Interviewer: What surface of the target does this binder cover?

Designer: A mostly helical one, with hydrophobic side chains bordered by polar ones, on a flagellar biosynthesis/type III secretory pathway chaperone from Gammaproteobacteria. The 70-residue minibinder lays two helices across it. All structures and outcomes here are computed predictions, untested by experiment.

Interviewer: The target sequence is: MSRPAAQIFKDLLLKAIGNLQQLLKLLEQERELLQQPQSDSGAVEAITAAKNQLLERIQQDVDERCAFLVEQQLTPDMDGMDAFFDGLPPAAAVALRKGWNQLVELLELVKEENLKNGRLINRAVQHFDMLLNAMKVSQGKVRVYNPAGGAGDLNIPRNLGKA

The starting binder is: LSERERRERRRREALEEIERYKEMAEEAEELFAKLEEEGLLDEEQKELIEEFIRQLLALIAAAESNIPDF

Predicted complex (target, then binder):
Amino acid sequence: MSRPAAQIFKDLLLKAIGNLQQLLKLLEQERELLQQPQSDSGAVEAITAAKNQLLERIQQDVDERCAFLVEQQLTPDMDGMDAFFDGLPPAAAVALRKGWNQLVELLELVKEENLKNGRLINRAVQHFDMLLNAMKVSQGKVRVYNPAGGAGDLNIPRNLGKA
Amino acid sequence: LSERERRERRRREALEEIERYKEMAEEAEELFAKLEEEGLLDEEQKELIEEFIRQLLALIAAAESNIPDF
């Protein structure tokens, strides 16, 4: 027994919205972790793994939506999407366009959070770059921290980085 | 530039930055391998270096997961 096309599309939208909501939550957790002075590598790795798995699911959501449009003999793009909506009864088209607009708004929020986190990641990596450069040119100690709360110093001979 | 072209530029710039981070990680690994080869590290220092590298690689992986793809 086949479902009506409008119901199939509604189900695709709800799944995609749910996955983007999960991604937004992970991005908020990532931001909180990255705002700490010293990131726990295990926690960062766990969030990254969860994000990558979820990004795969989100790509599947996109692929399923495109495949749906092709099955409706439409182009797998916004022109095809508009044609799909235009072929529906007015009440159904209004409802599904509203759901689509909610998905787009959520995607814009995800993009904003992703950019904020990207800047935090860049700053954190630049901190490591500064430490590495200090090690290359210094004979002094460089303080290195670990998650167990210990800290230690490295003494770097001058010019050690030459091949 | 159109909005699509601006997004593509941002994606390209992010990928270039990640490549620089990977080069930096390679430089760090080479430096620490040289220190170890010269016998300049005790076991505590080796543990600190391993954590330094793990933290840097975790951040690079996080950067890869944040590449703009929309």

Do the binder replacements L40->I and A63->V help or hurt?

Designer: They are predicted to hurt badly. In the binder's loop, L40 rests against target P157, a contact isoleucine loses. V63 presses closer to target I121, but binder N66 loses touch with that residue. Either replacement could be responsible, and the starting design remains the current lead.

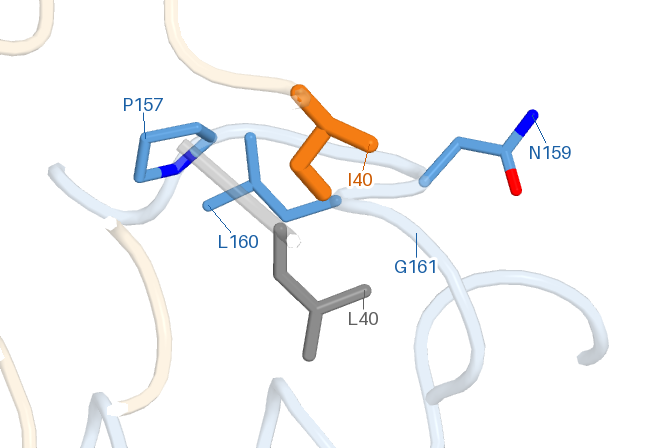
L40->I near target P157 and L160, with the old side chain gray, the new one orange and target residues blue. Throughout, dashed lines are the polar contacts of just the one model drawn; some don't hold up in repeat predictions, and the text doesn't count them.

Interviewer: Is binding increased, decreased or unchanged by L59->F with F70->H?

Designer: Decreased, in the prediction. On the binder's second helix, L59 sits against target A124, V125 and F128; phenylalanine trades V125 for target L34. At the binder's tail, histidine gives up F70's contacts with target L107 and V110, perhaps being too polar for them.

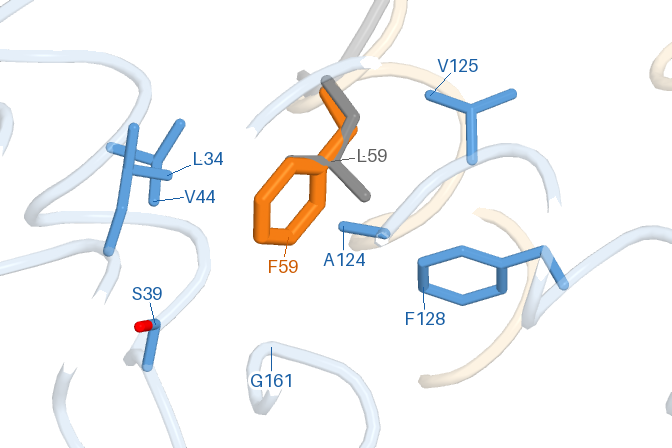
L59->F among target L34, A124, V125 and F128.

Interviewer: What happens to binding with L31->E and A62->V?

Designer: It is expected to drop sharply. On the binder's first helix, L31 touches target M135 and L160, while glutamate meets target K136 instead. V62 keeps target I121 and adds target E30. Losing hydrophobic contact at 31 may be the cost, though this step doesn't separate the two.

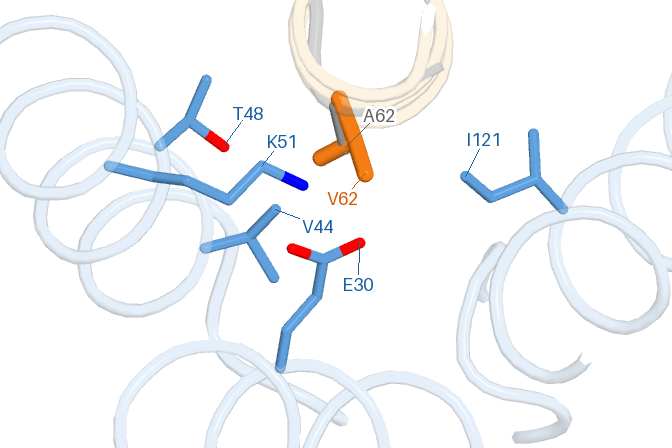
A62->V beside target E30 and I121.

Interviewer: Could Y21->I with Q45->R give a tighter hold?

Designer: No, the modelled hold stays similar. Binder Y21 loses its hydrogen bond to target N122, though isoleucine still touches target V125. R45 loses glutamine's contact with target L154 and its bond to the target's D153 backbone. Neither bond seems essential, but the pair isn't kept.

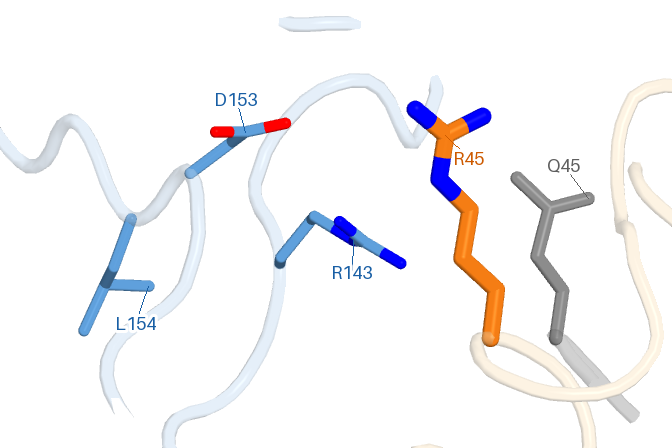
Q45->R near target D153 and L154.

Interviewer: Is the variant with E17->D and L31->F worse at binding than the current lead?

Designer: No, it's predicted to be better, and both replacements carry forward. Binder E17 only grazes target N122, and aspartate makes no lasting contact. F31 keeps target M135 and exchanges target L160 for K136. A ring may suit methionine and lysine's hydrocarbon stem, although its contribution isn't isolated.

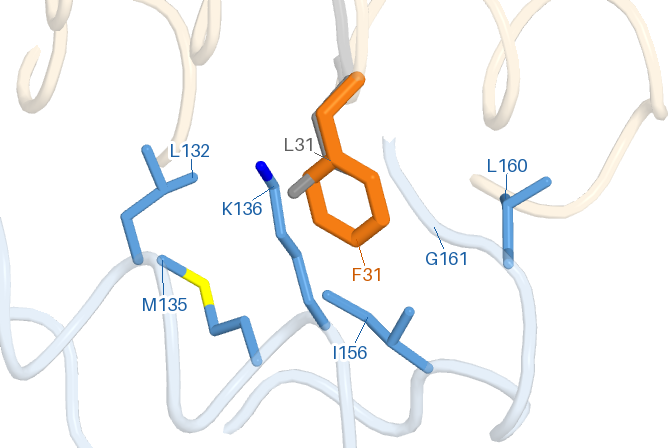
L31->F beside target M135, K136 and L160.

Interviewer: Does Y21->L with L59->E help or hurt?

Designer: It hurts greatly in the prediction. Binder Y21 meets target N122 and V125, and L59 meets target A124, V125 and F128, but the variant can't be placed reliably, so its contacts are unknown. Burying a charge in that hydrophobic patch is a plausible cause.

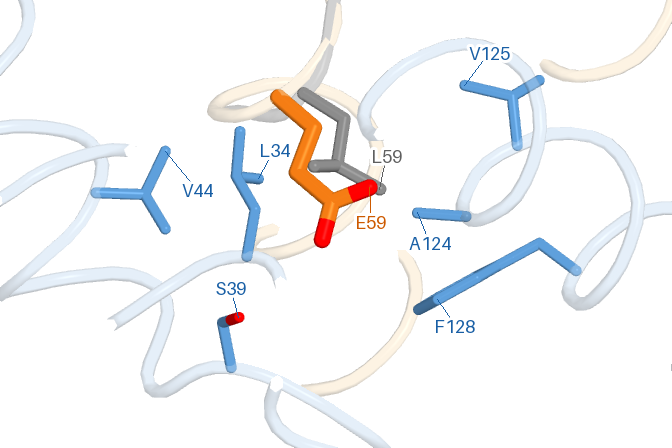
L59->E, laid onto the earlier design's pose, near target A124, V125 and F128.

Interviewer: How would you classify the effect of L56->A with L59->F?

Designer: Predicted binding decreases. Binder position 56 still touches target F128, while F59 again loses target V125, reaching target L34 and V44 instead. Both steps containing F59 fare worse, suggesting that the ring fits less well than leucine, though each includes another replacement.

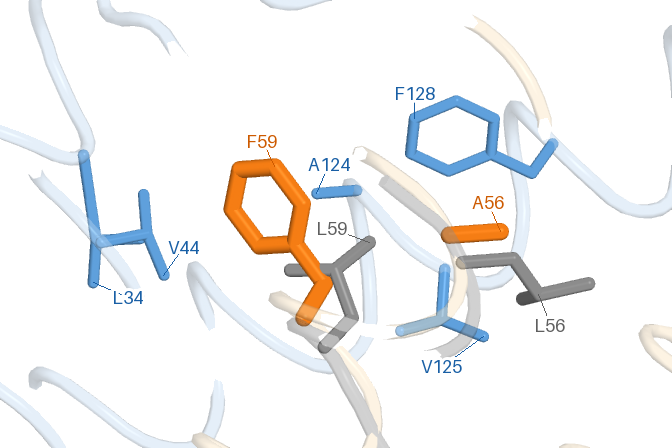
L59->F and L56->A near target L34, V44, V125 and F128.

Interviewer: What happens with Q55->F?

Designer: Computed binding goes down. Binder Q55 touches target S41 and F128; phenylalanine keeps both and adds target S39, D40 and V44. The extra contact doesn't explain the loss, though a nonpolar ring may be a poor neighbour for serine and aspartate.

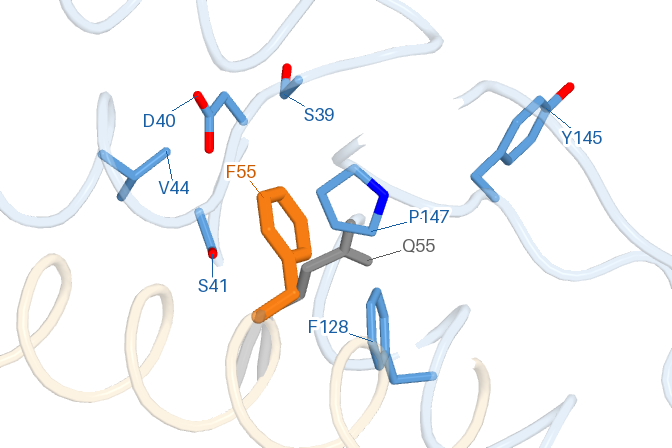
Q55->F among target S39, D40, S41 and F128.

Interviewer: Could R54->K with I67->L tighten the hold?

Designer: No, the predicted hold is similar. Lysine only brushes target S41, where arginine sits more closely, and binder position 67 skims target N114 either way. Both replacements preserve the side chain's character, which may be why little changes.

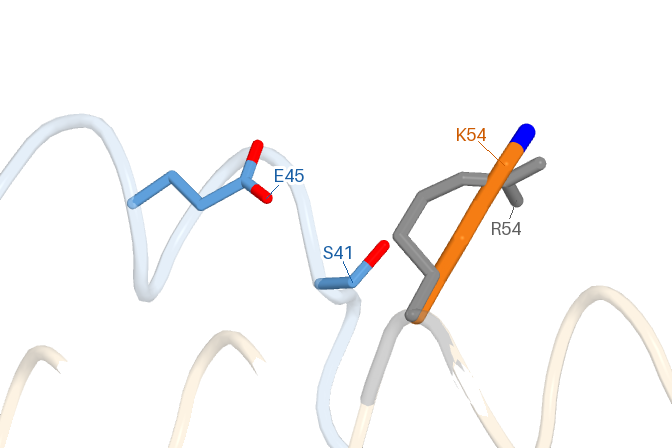
R54->K near target S41 and E45.

Interviewer: Is the S2->T variant worse than the current lead?

Designer: No, they're predicted to be comparable. At the binder's beginning, neither serine nor threonine keeps contact with the target, so the extra methyl group presumably has little to act on.

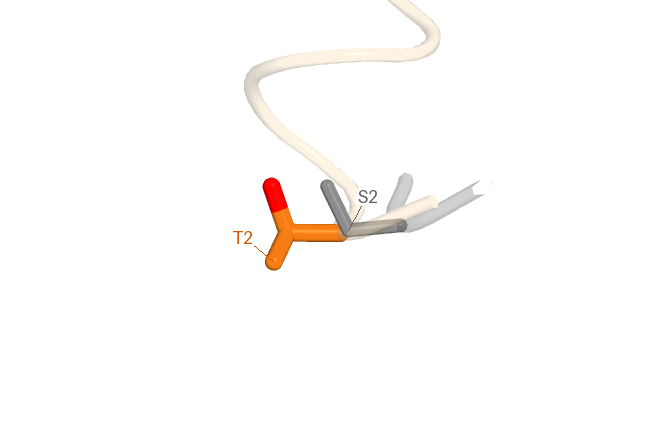
S2->T, with no target residue close enough to draw.

Interviewer: Does E27->D with F31->E help or hurt?

Designer: It's predicted to hurt. Binder D27 keeps the salt bridge to target K136 but loses close packing there and against target L132. E31 still touches target M135 and K136, yet a carboxylate probably suits methionine less than a ring does. Either could contribute.

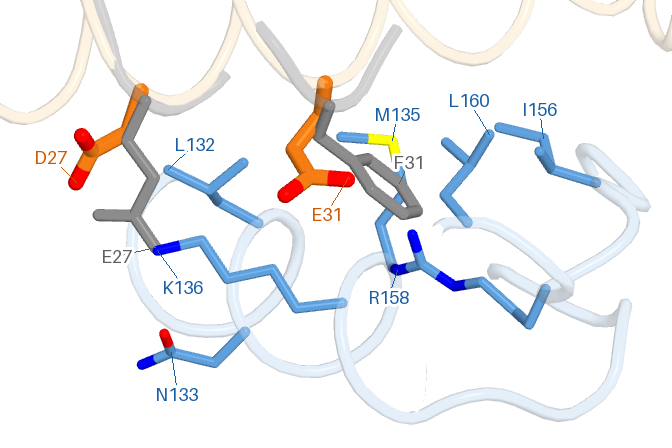
F31->E and E27->D near target L132, M135 and K136.

Interviewer: Is binding increased, decreased or unchanged by L48->E?

Designer: Essentially unchanged, as modelled. On the binder's second helix, leucine touches target N146 and G152, while glutamate meets target Y145. This position apparently tolerates a charge, perhaps because it can stay partly in water.

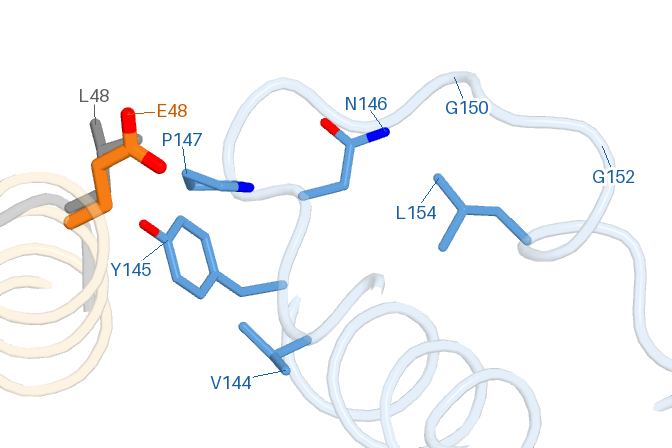
L48->E near target Y145, N146 and G152.

Interviewer: What happens to binding with M24->I?

Designer: It's predicted to go up, and this variant becomes the current lead. On the first helix, methionine touches target V125 and D129, and isoleucine keeps only D129. Elsewhere, binder L56 gains target V125, and binder A63 takes over from N66 against target I121. The shorter, branched side chain may let the helices settle better, despite bringing binder E27 near the like charge of target D129.

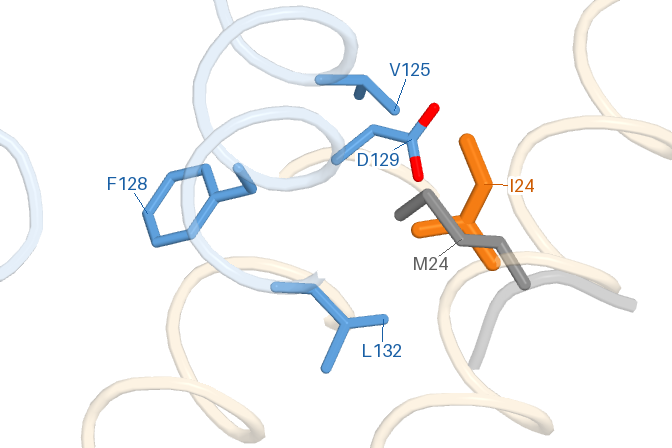
M24->I near target V125 and D129.

Interviewer: Could L41->T with D42->S give a tighter hold?

Designer: No, the computed hold stays similar. These binder loop positions have no persistent target contact before or after, which may explain why removing bulk and charge matters little.

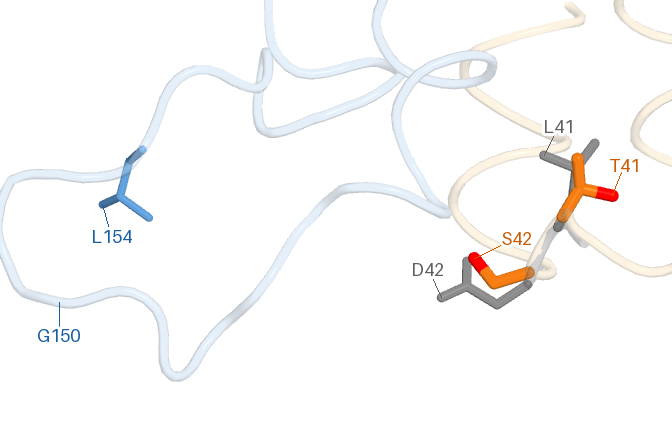
L41->T and D42->S, with target G150 and L154.

Interviewer: Is the R54->E variant worse at binding?

Designer: No, the predictions are comparable. Both side chains only graze target S41 and E45. Reversing the charge near a glutamate could cause repulsion, but the contact seems too slight to matter.

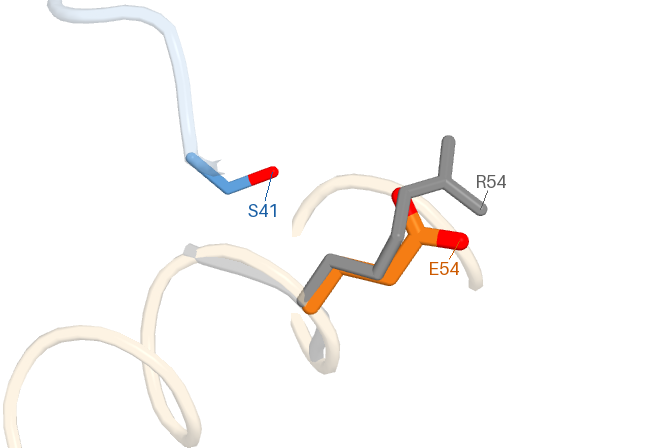
R54->E near target S41.

Interviewer: Does Y21->V with F31->Q help or hurt?

Designer: It hurts severely in the prediction, and the binder shifts position. V21 keeps target V125 but loses the hydrogen bond to target N122. Binder F31 spans target L132, M135, K136 and Q139, while glutamine retains only K136. Since the earlier I21 variant loses the same bond without evident cost, the missing ring at 31 is the likelier cause.

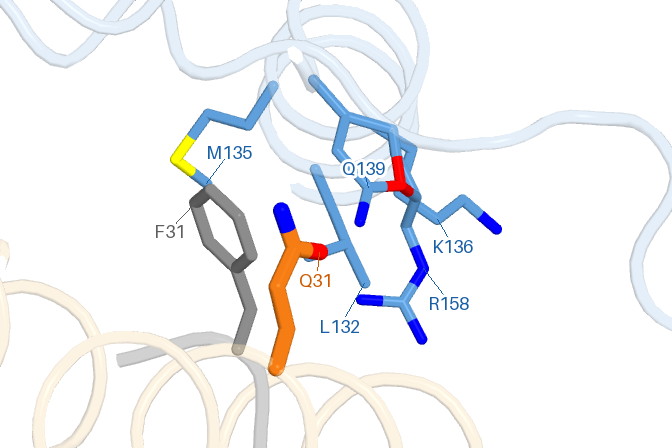
F31->Q beside target L132, M135, K136 and Q139.

Interviewer: How would you classify Q45->A with L56->A?

Designer: Predicted binding is about unchanged. Binder A45 has only a faint version of glutamine's contact with target L154, and position 56 moves from target V125 to F128. That tolerance of A56 points further toward F59 as the trouble in their shared step.

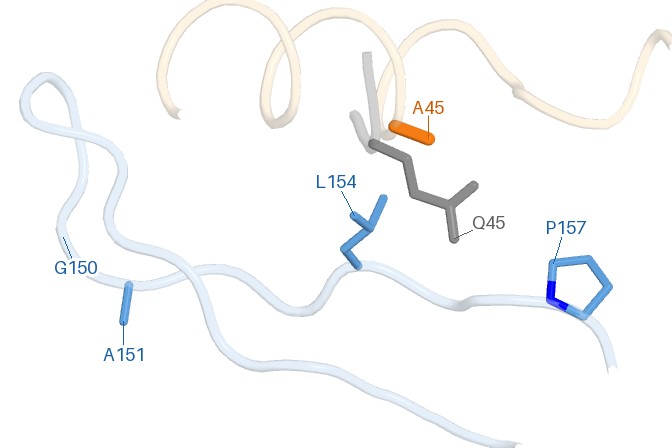
Q45->A near target L154.

Interviewer: Which design comes out best overall?

Designer: The one carrying E17->D, M24->I and L31->F, predicted to be far better than the start, with a confidently modelled interface. Its sequence is: LSERERRERRRREALEDIERYKEIAEEAEEFFAKLEEEGLLDEEQKELIEEFIRQLLALIAAAESNIPDF

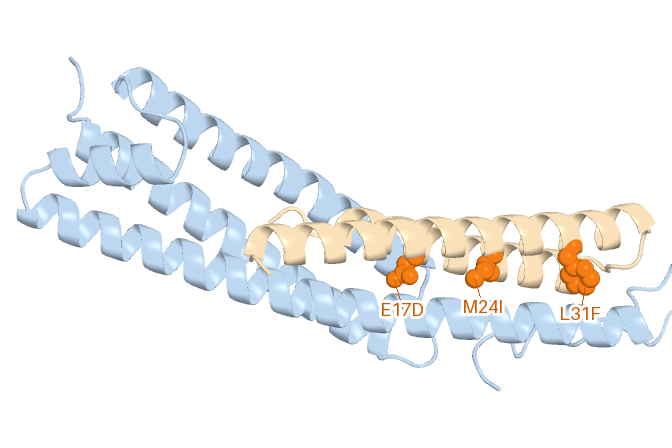
The final complex, with the target pale blue, the binder pale orange and the side chains from E17->D, M24->I and L31->F as orange spheres.

Interviewer: So what does this target want from a binder?

Designer: The predictions favor well-fitted hydrophobic cover along the target helix bearing I121, V125, F128, L132 and M135. On the binder, that means phenylalanine at 31, leucine at 59 and isoleucine at 24, the last being the only gain traced to a single replacement. Binder F32 and F52 add aromatic contact there, though neither is varied, and F70 covers a separate patch around target L107 and V110. At the polar border, binder E27 pairs with target K136, and glutamine is favored over phenylalanine at binder position 55.

Binder positions 2, 41, 42, 45, 48, 54 and 67 appear to tolerate the replacements tried. Going by paired replacements, the predictions argue against glutamate or glutamine at 31, and against a charge or a bulky ring at 59.